# Designing a helical minibinder against a DjlA domain

A surface that mixes exposed hydrocarbon with charged groups poses a chemical problem. Covering the hydrocarbon releases ordered water, but covering a charge strips it of hydration and calls for a partner in return. Such a surface confronted an 86-residue, three-helix minibinder directed at a co-chaperone DjlA N-terminal domain-containing protein from Alphaproteobacteria. All the complexes described here were computer models, and the binding outcomes were predictions drawn from them rather than measurements.

Target sequence: MIKNLLDALLGSTEHQLDDDDEKIALAALCVRVAKSDNDYASKEISIIDSELGQHFSLSINEATKLRSEAEKLEQEAPDTVRFTRAIKEKIELDKRRAVLEILWKITLADGKREAEEDSLMRLISGLLGLTDIESAKARQKVLRE

Starting binder sequence: SRRRRRLRELEYYYLGKYRHIYEDLIEDLIDEVYEIDEEEGLSEDEFLEYAARFIEYGAYFLRRKRRAGDDDATIDDFVDFLEELA

Modelled complex:
């Protein structure tokens, strides 16, 4: 029973990734965070495209296309761990705080913070192998900006 | 312990996310995660990843069943589904 459950969960989520998985995974996390307060608006979409372009050195058209593909992936995938594993495979630990900074920018975009958004950020931080202190530092850096 | 703190964070997030529709089912999913951890002896990182996946796929499965009109779907039905996939 237990082994079968683990095999089924692992088999359902890890066979479909390609060489650029960290880009679409980060974009999908951005979309998931943006949707977490039930208000996926043009302001958050603009921040996602700007941050993806800046982080991955993409043109505006490339960032928009990446986000559009990530929206489809995010909608189809219940599994947050798929995205955090893809990021961990390609982005070194000392650079993962920049990932949290991007996500905090999206979370804080409307000036209002919900308890659900804070909980999702703690989950993502833990899945990325980052401490609560590292997450708090990323949040504070964004607030100073 | 660290596992209890991490599970409380998961519980808080998923109950908040799904509380309007599936509160009791999320609690059942969390109880099942504890049982699996007891039998498998997961590392702390494996525990967090498995717990998040089990809850997310379980909630997704049950949500789809209820949207399709199956209000009687349970965590046992999700477990049966996973066992059939393996």
């Amino acid at each position: 029973m237990i082994k079968n459950l683990l095999d089924a969960l692992l088999g359902s989520t890890e066979h479909q990734l390609d060489d650029d998985d960290e880009k679409i995974a980060l974009a999908a996390l951005c979309v998931r965070v943006a949707k977490s307060d039930n208000d996926y608006a043009s302001k958050e979409i603009s921040i996602i495209d700007s941050e993806l372009g800046q982080h991955f050195s993409l043109s505006i058209n490339e960032a928009t296309k990446l986000r559009s593909e990530a929206e489809k992936l995010e909608q189809e995938a219940p599994d947050t761990v798929r995205f955090t594993r893809a990021i961990k495979e390609k982005i070194e630990l000392d650079k993962r705080r920049a990932v949290l900074e991007i996500l905090w920018k999206i979370t804080l975009a409307d000036g209002k913070r919900e308890a659900e958004e804070d909980s999702l950020m703690r989950l993502i931080s833990g899945l990325l192998g980052l401490t609560d202190i590292e997450s708090a530092k990323a949040r504070q850096k964004v607030l100073r900006e | 312990s660290r596992r209890r703190r991490r599970l409380r964070e998961l519980e808080y997030y998923y109950l908040g996310k799904y509380r309007h529709i599936y509160e009791d089912l999320i609690e059942d999913l969390i109880d099942e995660v504890y049982e699996i951890d007891e039998e498998e002896g997961l590392s702390e990182d494996e525990f967090l990843e498995y717990a998040a996946r089990f809850i997310e796929y379980g909630a997704y499965f049950l949500r789809r069943k209820r949207r399709a009109g199956d209000d009687d779907a349970t965590i046992d039905d999700f477990v049966d589904f996973l066992e059939e996939l393996a």

Each variant carried one mutation and was compared with the template, meaning the best design up to that point. Mutations always refer to the binder.

## Helix 1 near target L123

The first mutation was E9M. Binder E9, in helix 1, lay close to the like charge of target D132. The mutation was predicted to improve binding, and the variant became the template. Methionine rested against target R122 and L123, while binder E49 gained a contact with target L127. The likely benefit was twofold: a repulsion disappeared, and a flexible nonpolar chain covered a leucine and the aliphatic stem of an arginine.

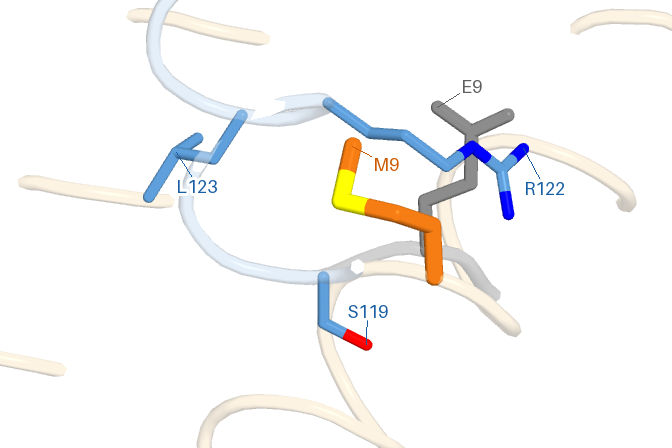
Binder mutation E9M beside target S119, R122 and L123, with the old side chain gray, the new one orange and target residues blue. Only one of the repeated predictions is pictured each time, with dashes for its possible hydrogen bonds; the description keeps to bonds found in a majority of the models.

## The acidic residues of helix 2

E49L replaced a glutamate that touched target V81 and L127 and formed salt bridges with target R85 and K88. Predicted affinity was much lower, and the template was retained. Leucine kept only the V81 contact. Although the site had hydrophobic neighbors, it probably needed a carboxylate to pair with the basic residues beside them.

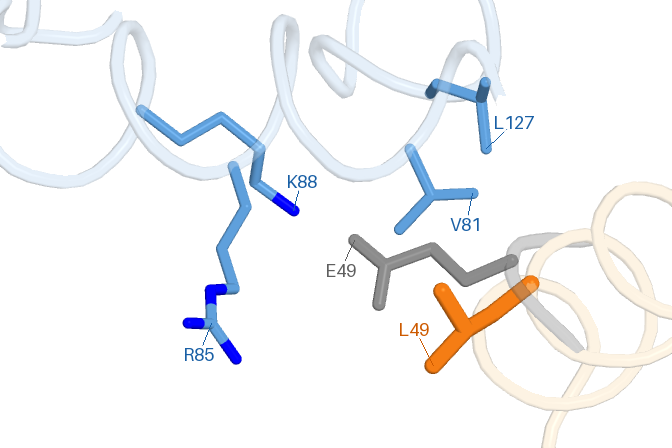
Binder mutation E49L with target V81, R85, K88 and L127.

E56R reversed a charge farther along the helix. Binder E56 touched target P78, sat near the negative charge of target D79, and hydrogen-bonded to both the backbone and the side chain of target T80. The variant was far inferior by the score and was dropped. Its model gave no reliable binding orientation, so no new contacts could be read. A positive charge near D79 might have seemed attractive, but arginine could not replace a carboxylate as a hydrogen-bond acceptor, which plausibly mattered more.

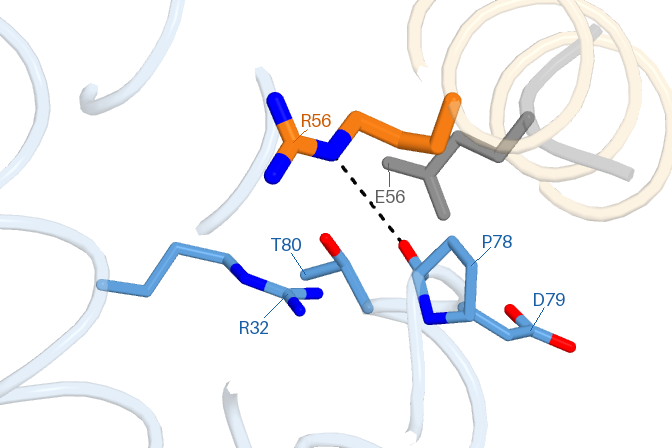
Binder mutation E56R with target R32, P78, D79 and T80.

## Contacts with target D132, T80 and S119

R5Y altered the beginning of helix 1. Binder R5 had formed a salt bridge with target D132 in the starting model, but only grazed it in the template. Predicted affinity was essentially unchanged, and the template kept its arginine. Tyrosine made a hydrogen bond to D132. At the rim of an interface, where water competes for polar groups, such a bond may add little.

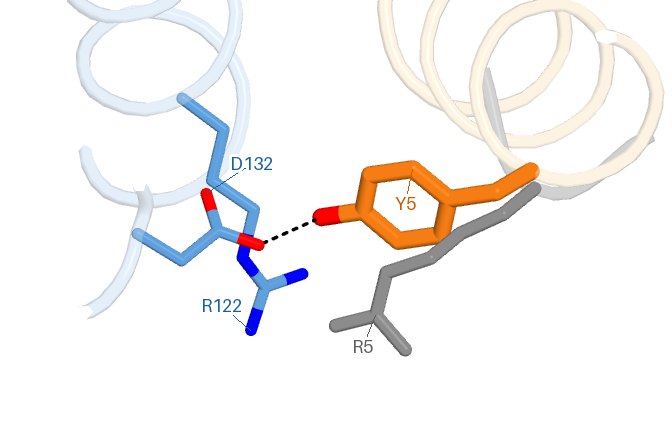
Binder mutation R5Y with target R122 and D132.

E56K put lysine in place of the glutamate that bonded to target T80 and lay beside target P78 and D79. This variant was a much poorer predicted binder and was set aside. Again the model could not place the binder with confidence. Lysine, like arginine, donates hydrogen bonds, so the result was consistent with a need for an acceptor at T80.

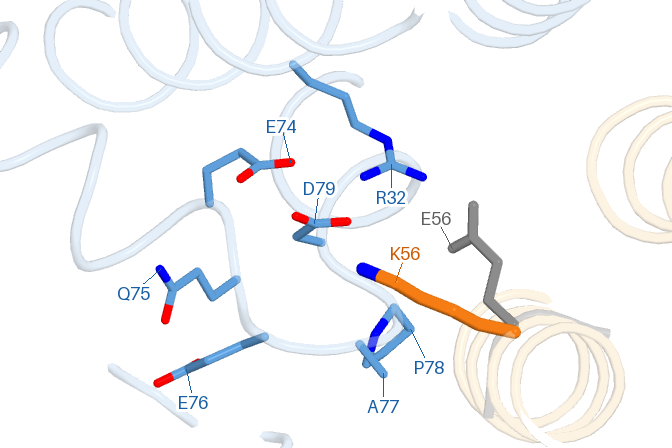
Binder mutation E56K with target R32, E74 through A77, P78 and D79.

Y12V shortened a helix 1 side chain that leaned on target S119. The variant was about level by the score, so the template stayed. Valine made only a glancing contact with S119, and binder Y14 picked up target L123. The ring at position 12 had apparently contributed little.

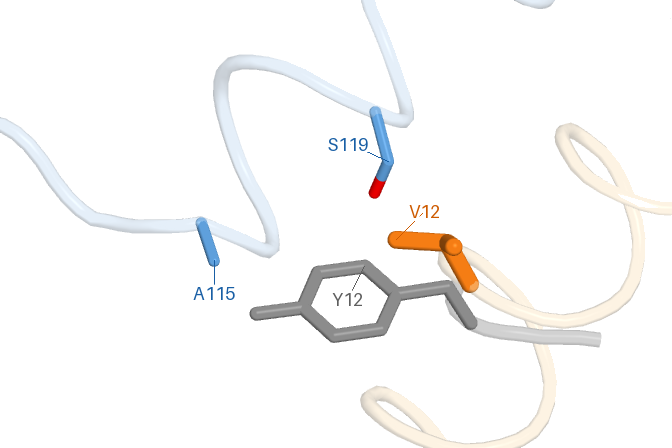
Binder mutation Y12V with target A115 and S119.

Y13M changed the neighboring tyrosine, which lay against target S119, L120 and L123. The mutation was expected to enhance affinity greatly, and it joined E9M in the template. Methionine touched the same target residues, so the identity of its partners did not explain the gain. Its slender, flexible chain may have fitted among the leucines more comfortably than a rigid ring. The wider interface also adjusted: binder L10 reached target L123, binder E32 met target I2, and binder I36 moved from target I2 to K3.

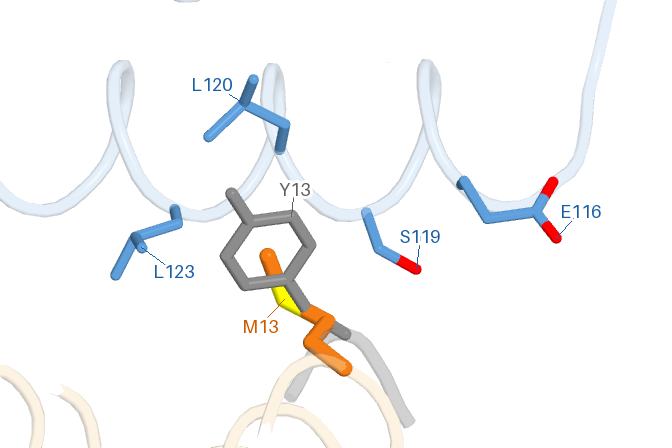
Binder mutation Y13M with target E116, S119, L120 and L123.

## Helix 2 beside target T80 and L127

E56K was then tested in the new template. Here binder E56 still hydrogen-bonded to target T80, touched target D79, and also formed a salt bridge with target R32. The mutation was predicted to impair binding severely and was not kept. Once more, no trustworthy arrangement of the complex emerged. Lysine would have forfeited the acceptor role and brought a positive charge toward R32, and the improved helix 1 evidently could not compensate.

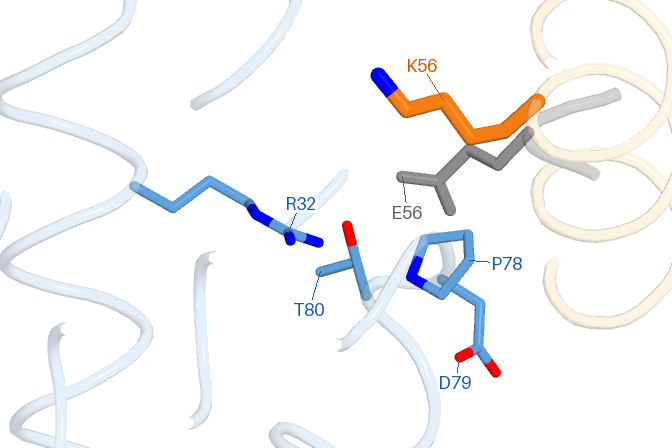
Binder mutation E56K, with the variant laid onto the earlier design's pose, beside target R32, P78, D79 and T80.

L48E introduced a charge where binder L48 covered target L123, G126 and L127. Predicted affinity was far lower, and leucine stayed. Glutamate remained against G126 and L127 but lost L123, and the salt bridge from binder E56 to target R32 also disappeared. Glycine and leucine side chains offer a carboxylate no partner, so the cost of dehydrating it was the probable cause.

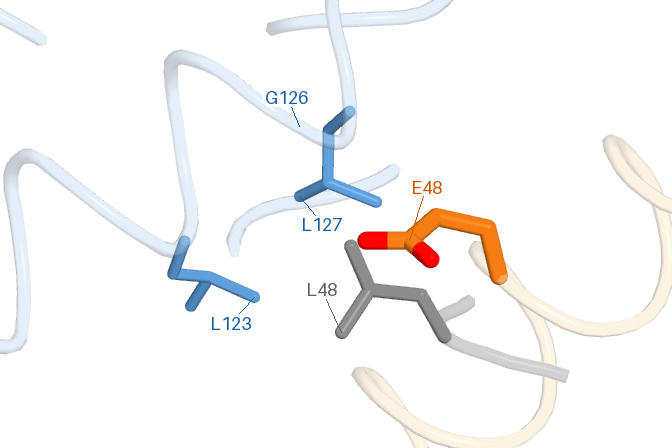
Binder mutation L48E with target L123, G126 and L127.

## Helix 3 and the target L120 patch

E83M changed a helix 3 glutamate that touched target L5. The variant was markedly inferior by the score and was discarded. Methionine still touched L5 and found no new partner. Elsewhere, binder R53 lost its hydrogen bond to the backbone of target L6, and binder Y57 lost contact with that leucine. The local contacts did not explain the penalty, though these changes hinted at a shift in how the binder met the target's N-terminal helix.

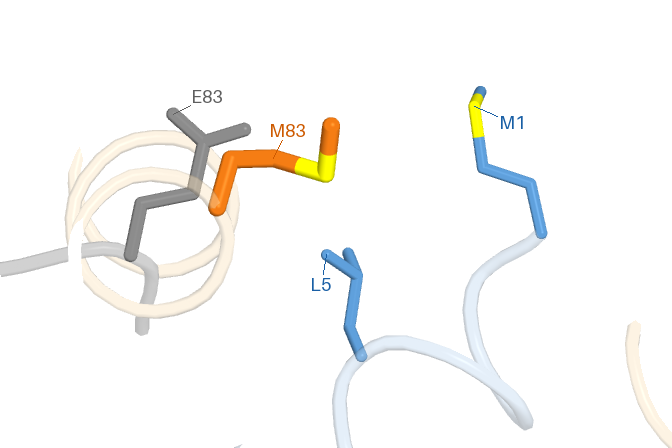
Binder mutation E83M with target M1 and L5.

M13V shortened the helix 1 methionine that spanned target S119, L120 and L123. It was expected to reduce affinity sharply, and the template was unchanged. Valine reached only S119. It was probably too short to cover the leucines, and branching at the beta carbon also tends to be unfavorable in a helix.

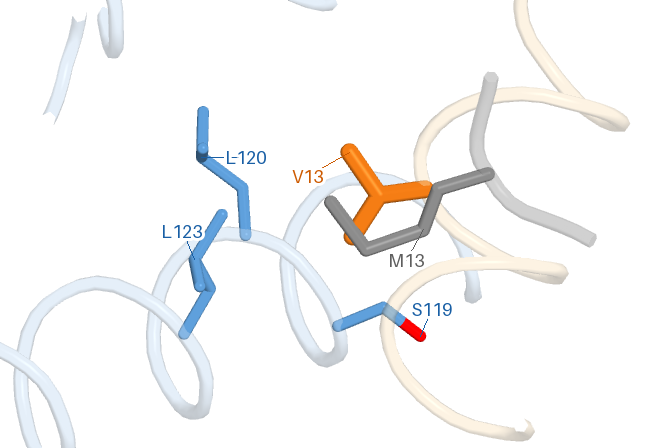
Binder mutation M13V with target S119, L120 and L123.

M13I offered the same S119, L120 and L123 patch of the target a side chain closer to methionine in volume. This too was a far poorer predicted binder, and methionine remained. Isoleucine touched S119 and L123 but missed L120, and binder L10 lost target L123. Together, the variants suggested that shape mattered as well as hydrophobicity: valine and isoleucine lacked reach, while tyrosine had reach but perhaps too much rigid bulk.

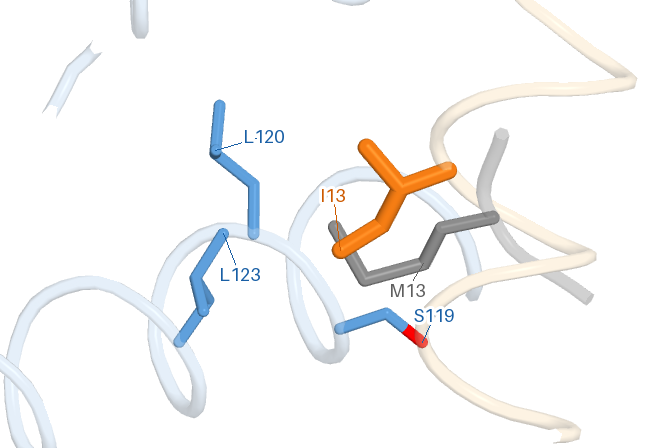
Binder mutation M13I with target S119, L120 and L123.

A86L enlarged the binder's C-terminal residue, which sat just beyond helix 3 and touched target L9. Predicted affinity was substantially lower, so alanine was kept. Leucine met target L5 and A8 instead, while distant binder M9 lost its contacts with target R122 and L123. The added bulk may have displaced the binder enough to loosen the other end of the interface.

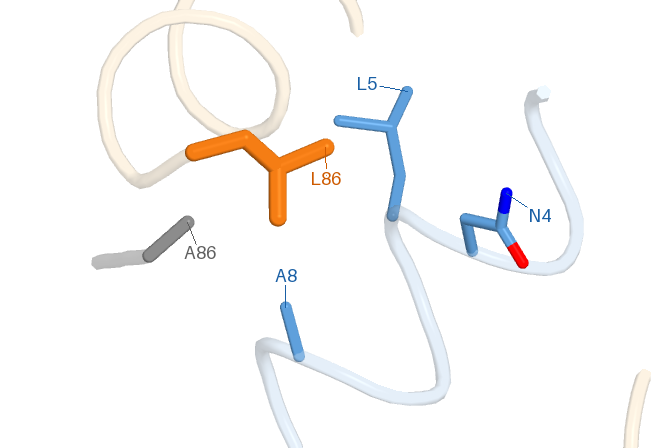
Binder mutation A86L, with the old binder laid onto the new pose, beside target N4, L5 and A8.

## Along the target's N-terminal helix

R53L replaced a well-connected arginine in helix 2. Binder R53 touched target L6, L10, D79 and V81, hydrogen-bonded to the L6 backbone, and formed a salt bridge with target D7, although it also lay near the positive charge of target R85. The variant was a better predicted binder and became the template. Leucine retained the contacts with L10, D79 and V81. Binder E40 gained a salt bridge with target K3 and binder Y57 a hydrogen bond to target D79, while binder E56 lost its bridge to target R32. Removing a charge from a largely nonpolar setting near R85 plausibly outweighed the polar bonds given up.

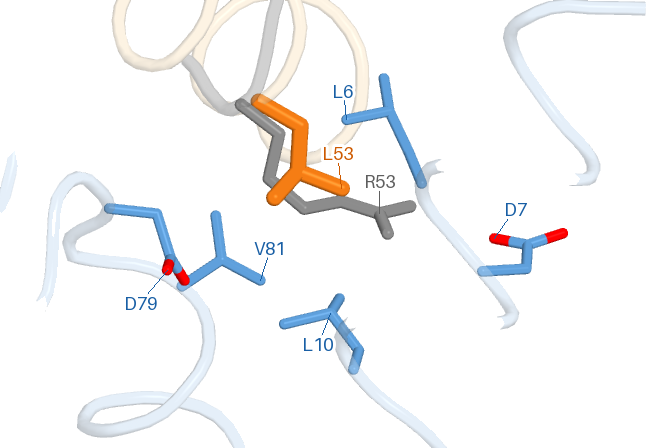
Binder mutation R53L with target L6, D7, L10, D79 and V81.

E83Y placed an aromatic ring where the helix 3 glutamate touched target L5. The mutation was predicted to impair binding strongly and was not adopted. Tyrosine spread across target M1, I2 and L5, but binder E32 lost target I2, and binder I36 and E40 lost their interactions with target K3. The ring may have rearranged the target's N-terminus. Since methionine had also fared badly here, glutamate seemed preferable to a larger, more hydrophobic group, for reasons the contacts left unclear.

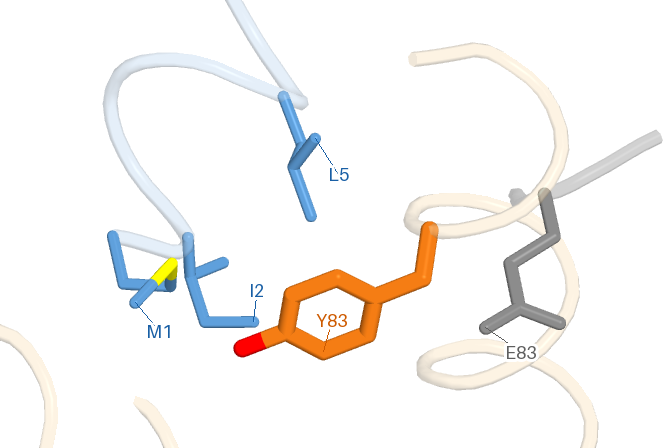
Binder mutation E83Y, with the old binder laid onto the new pose, beside target M1, I2 and L5.

L53Y enlarged the leucine lying against target L10, D79 and V81. Predicted affinity was about the same, and the template kept leucine. Tyrosine added contacts with target L6 and L9 and a hydrogen bond to the L9 backbone. However, binder Y57 lost target L6, binder I75 lost target I2, and the bridge from binder E40 to target K3 broke. Gains and losses may have canceled, leaving either uncharged side chain suitable.

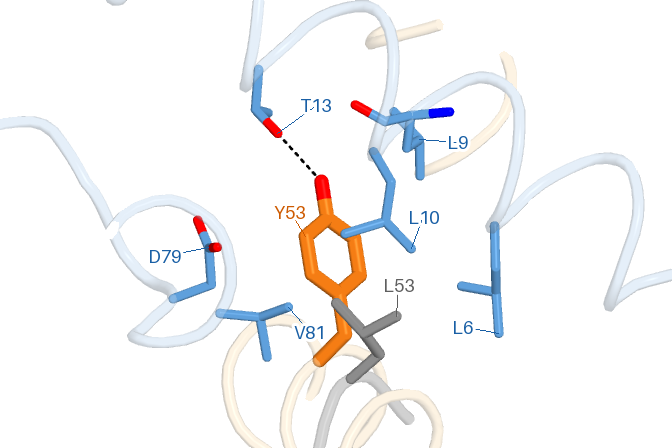
Binder mutation L53Y with target L6, L9, L10, T13, D79 and V81.

## What the target asked of a binder

The best design combined E9M, Y13M and R53L. It was far superior to the starting binder by the score, and its interface was modeled with confidence.

Final binder sequence: SRRRRRLRMLEYMYLGKYRHIYEDLIEDLIDEVYEIDEEEGLSEDEFLEYAALFIEYGAYFLRRKRRAGDDDATIDDFVDFLEELA

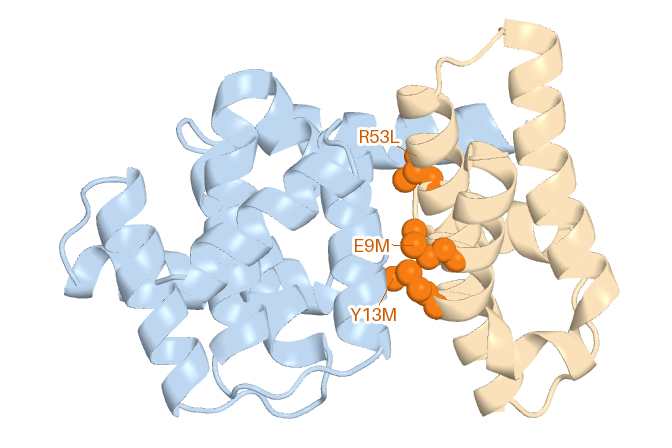
The whole final complex, with the target pale blue, the binder pale orange and the side chains that differ from the start shown as orange spheres.

The predictions favored nonpolar side chains over the target surface from S119 to L127: methionine at binder positions 9 and 13, and leucine at 48. Position 13 did best with a long, unbranched chain. At position 53, beside target L10 and V81, they favored an uncharged residue, with leucine and tyrosine about equal. Positions 5 and 12 tolerated the changes tried.

The predictions also favored keeping glutamate at binder position 49, paired with target R85 and K88, and at 56, hydrogen-bonded to target T80. Against the target's N-terminal helix, they preferred the original E83 and the small A86. The changes to avoid were a positive charge at 56, an acid at 9 or 48, loss of the acid at 49, beta branching at 13, and added hydrophobic bulk at 83 or 86.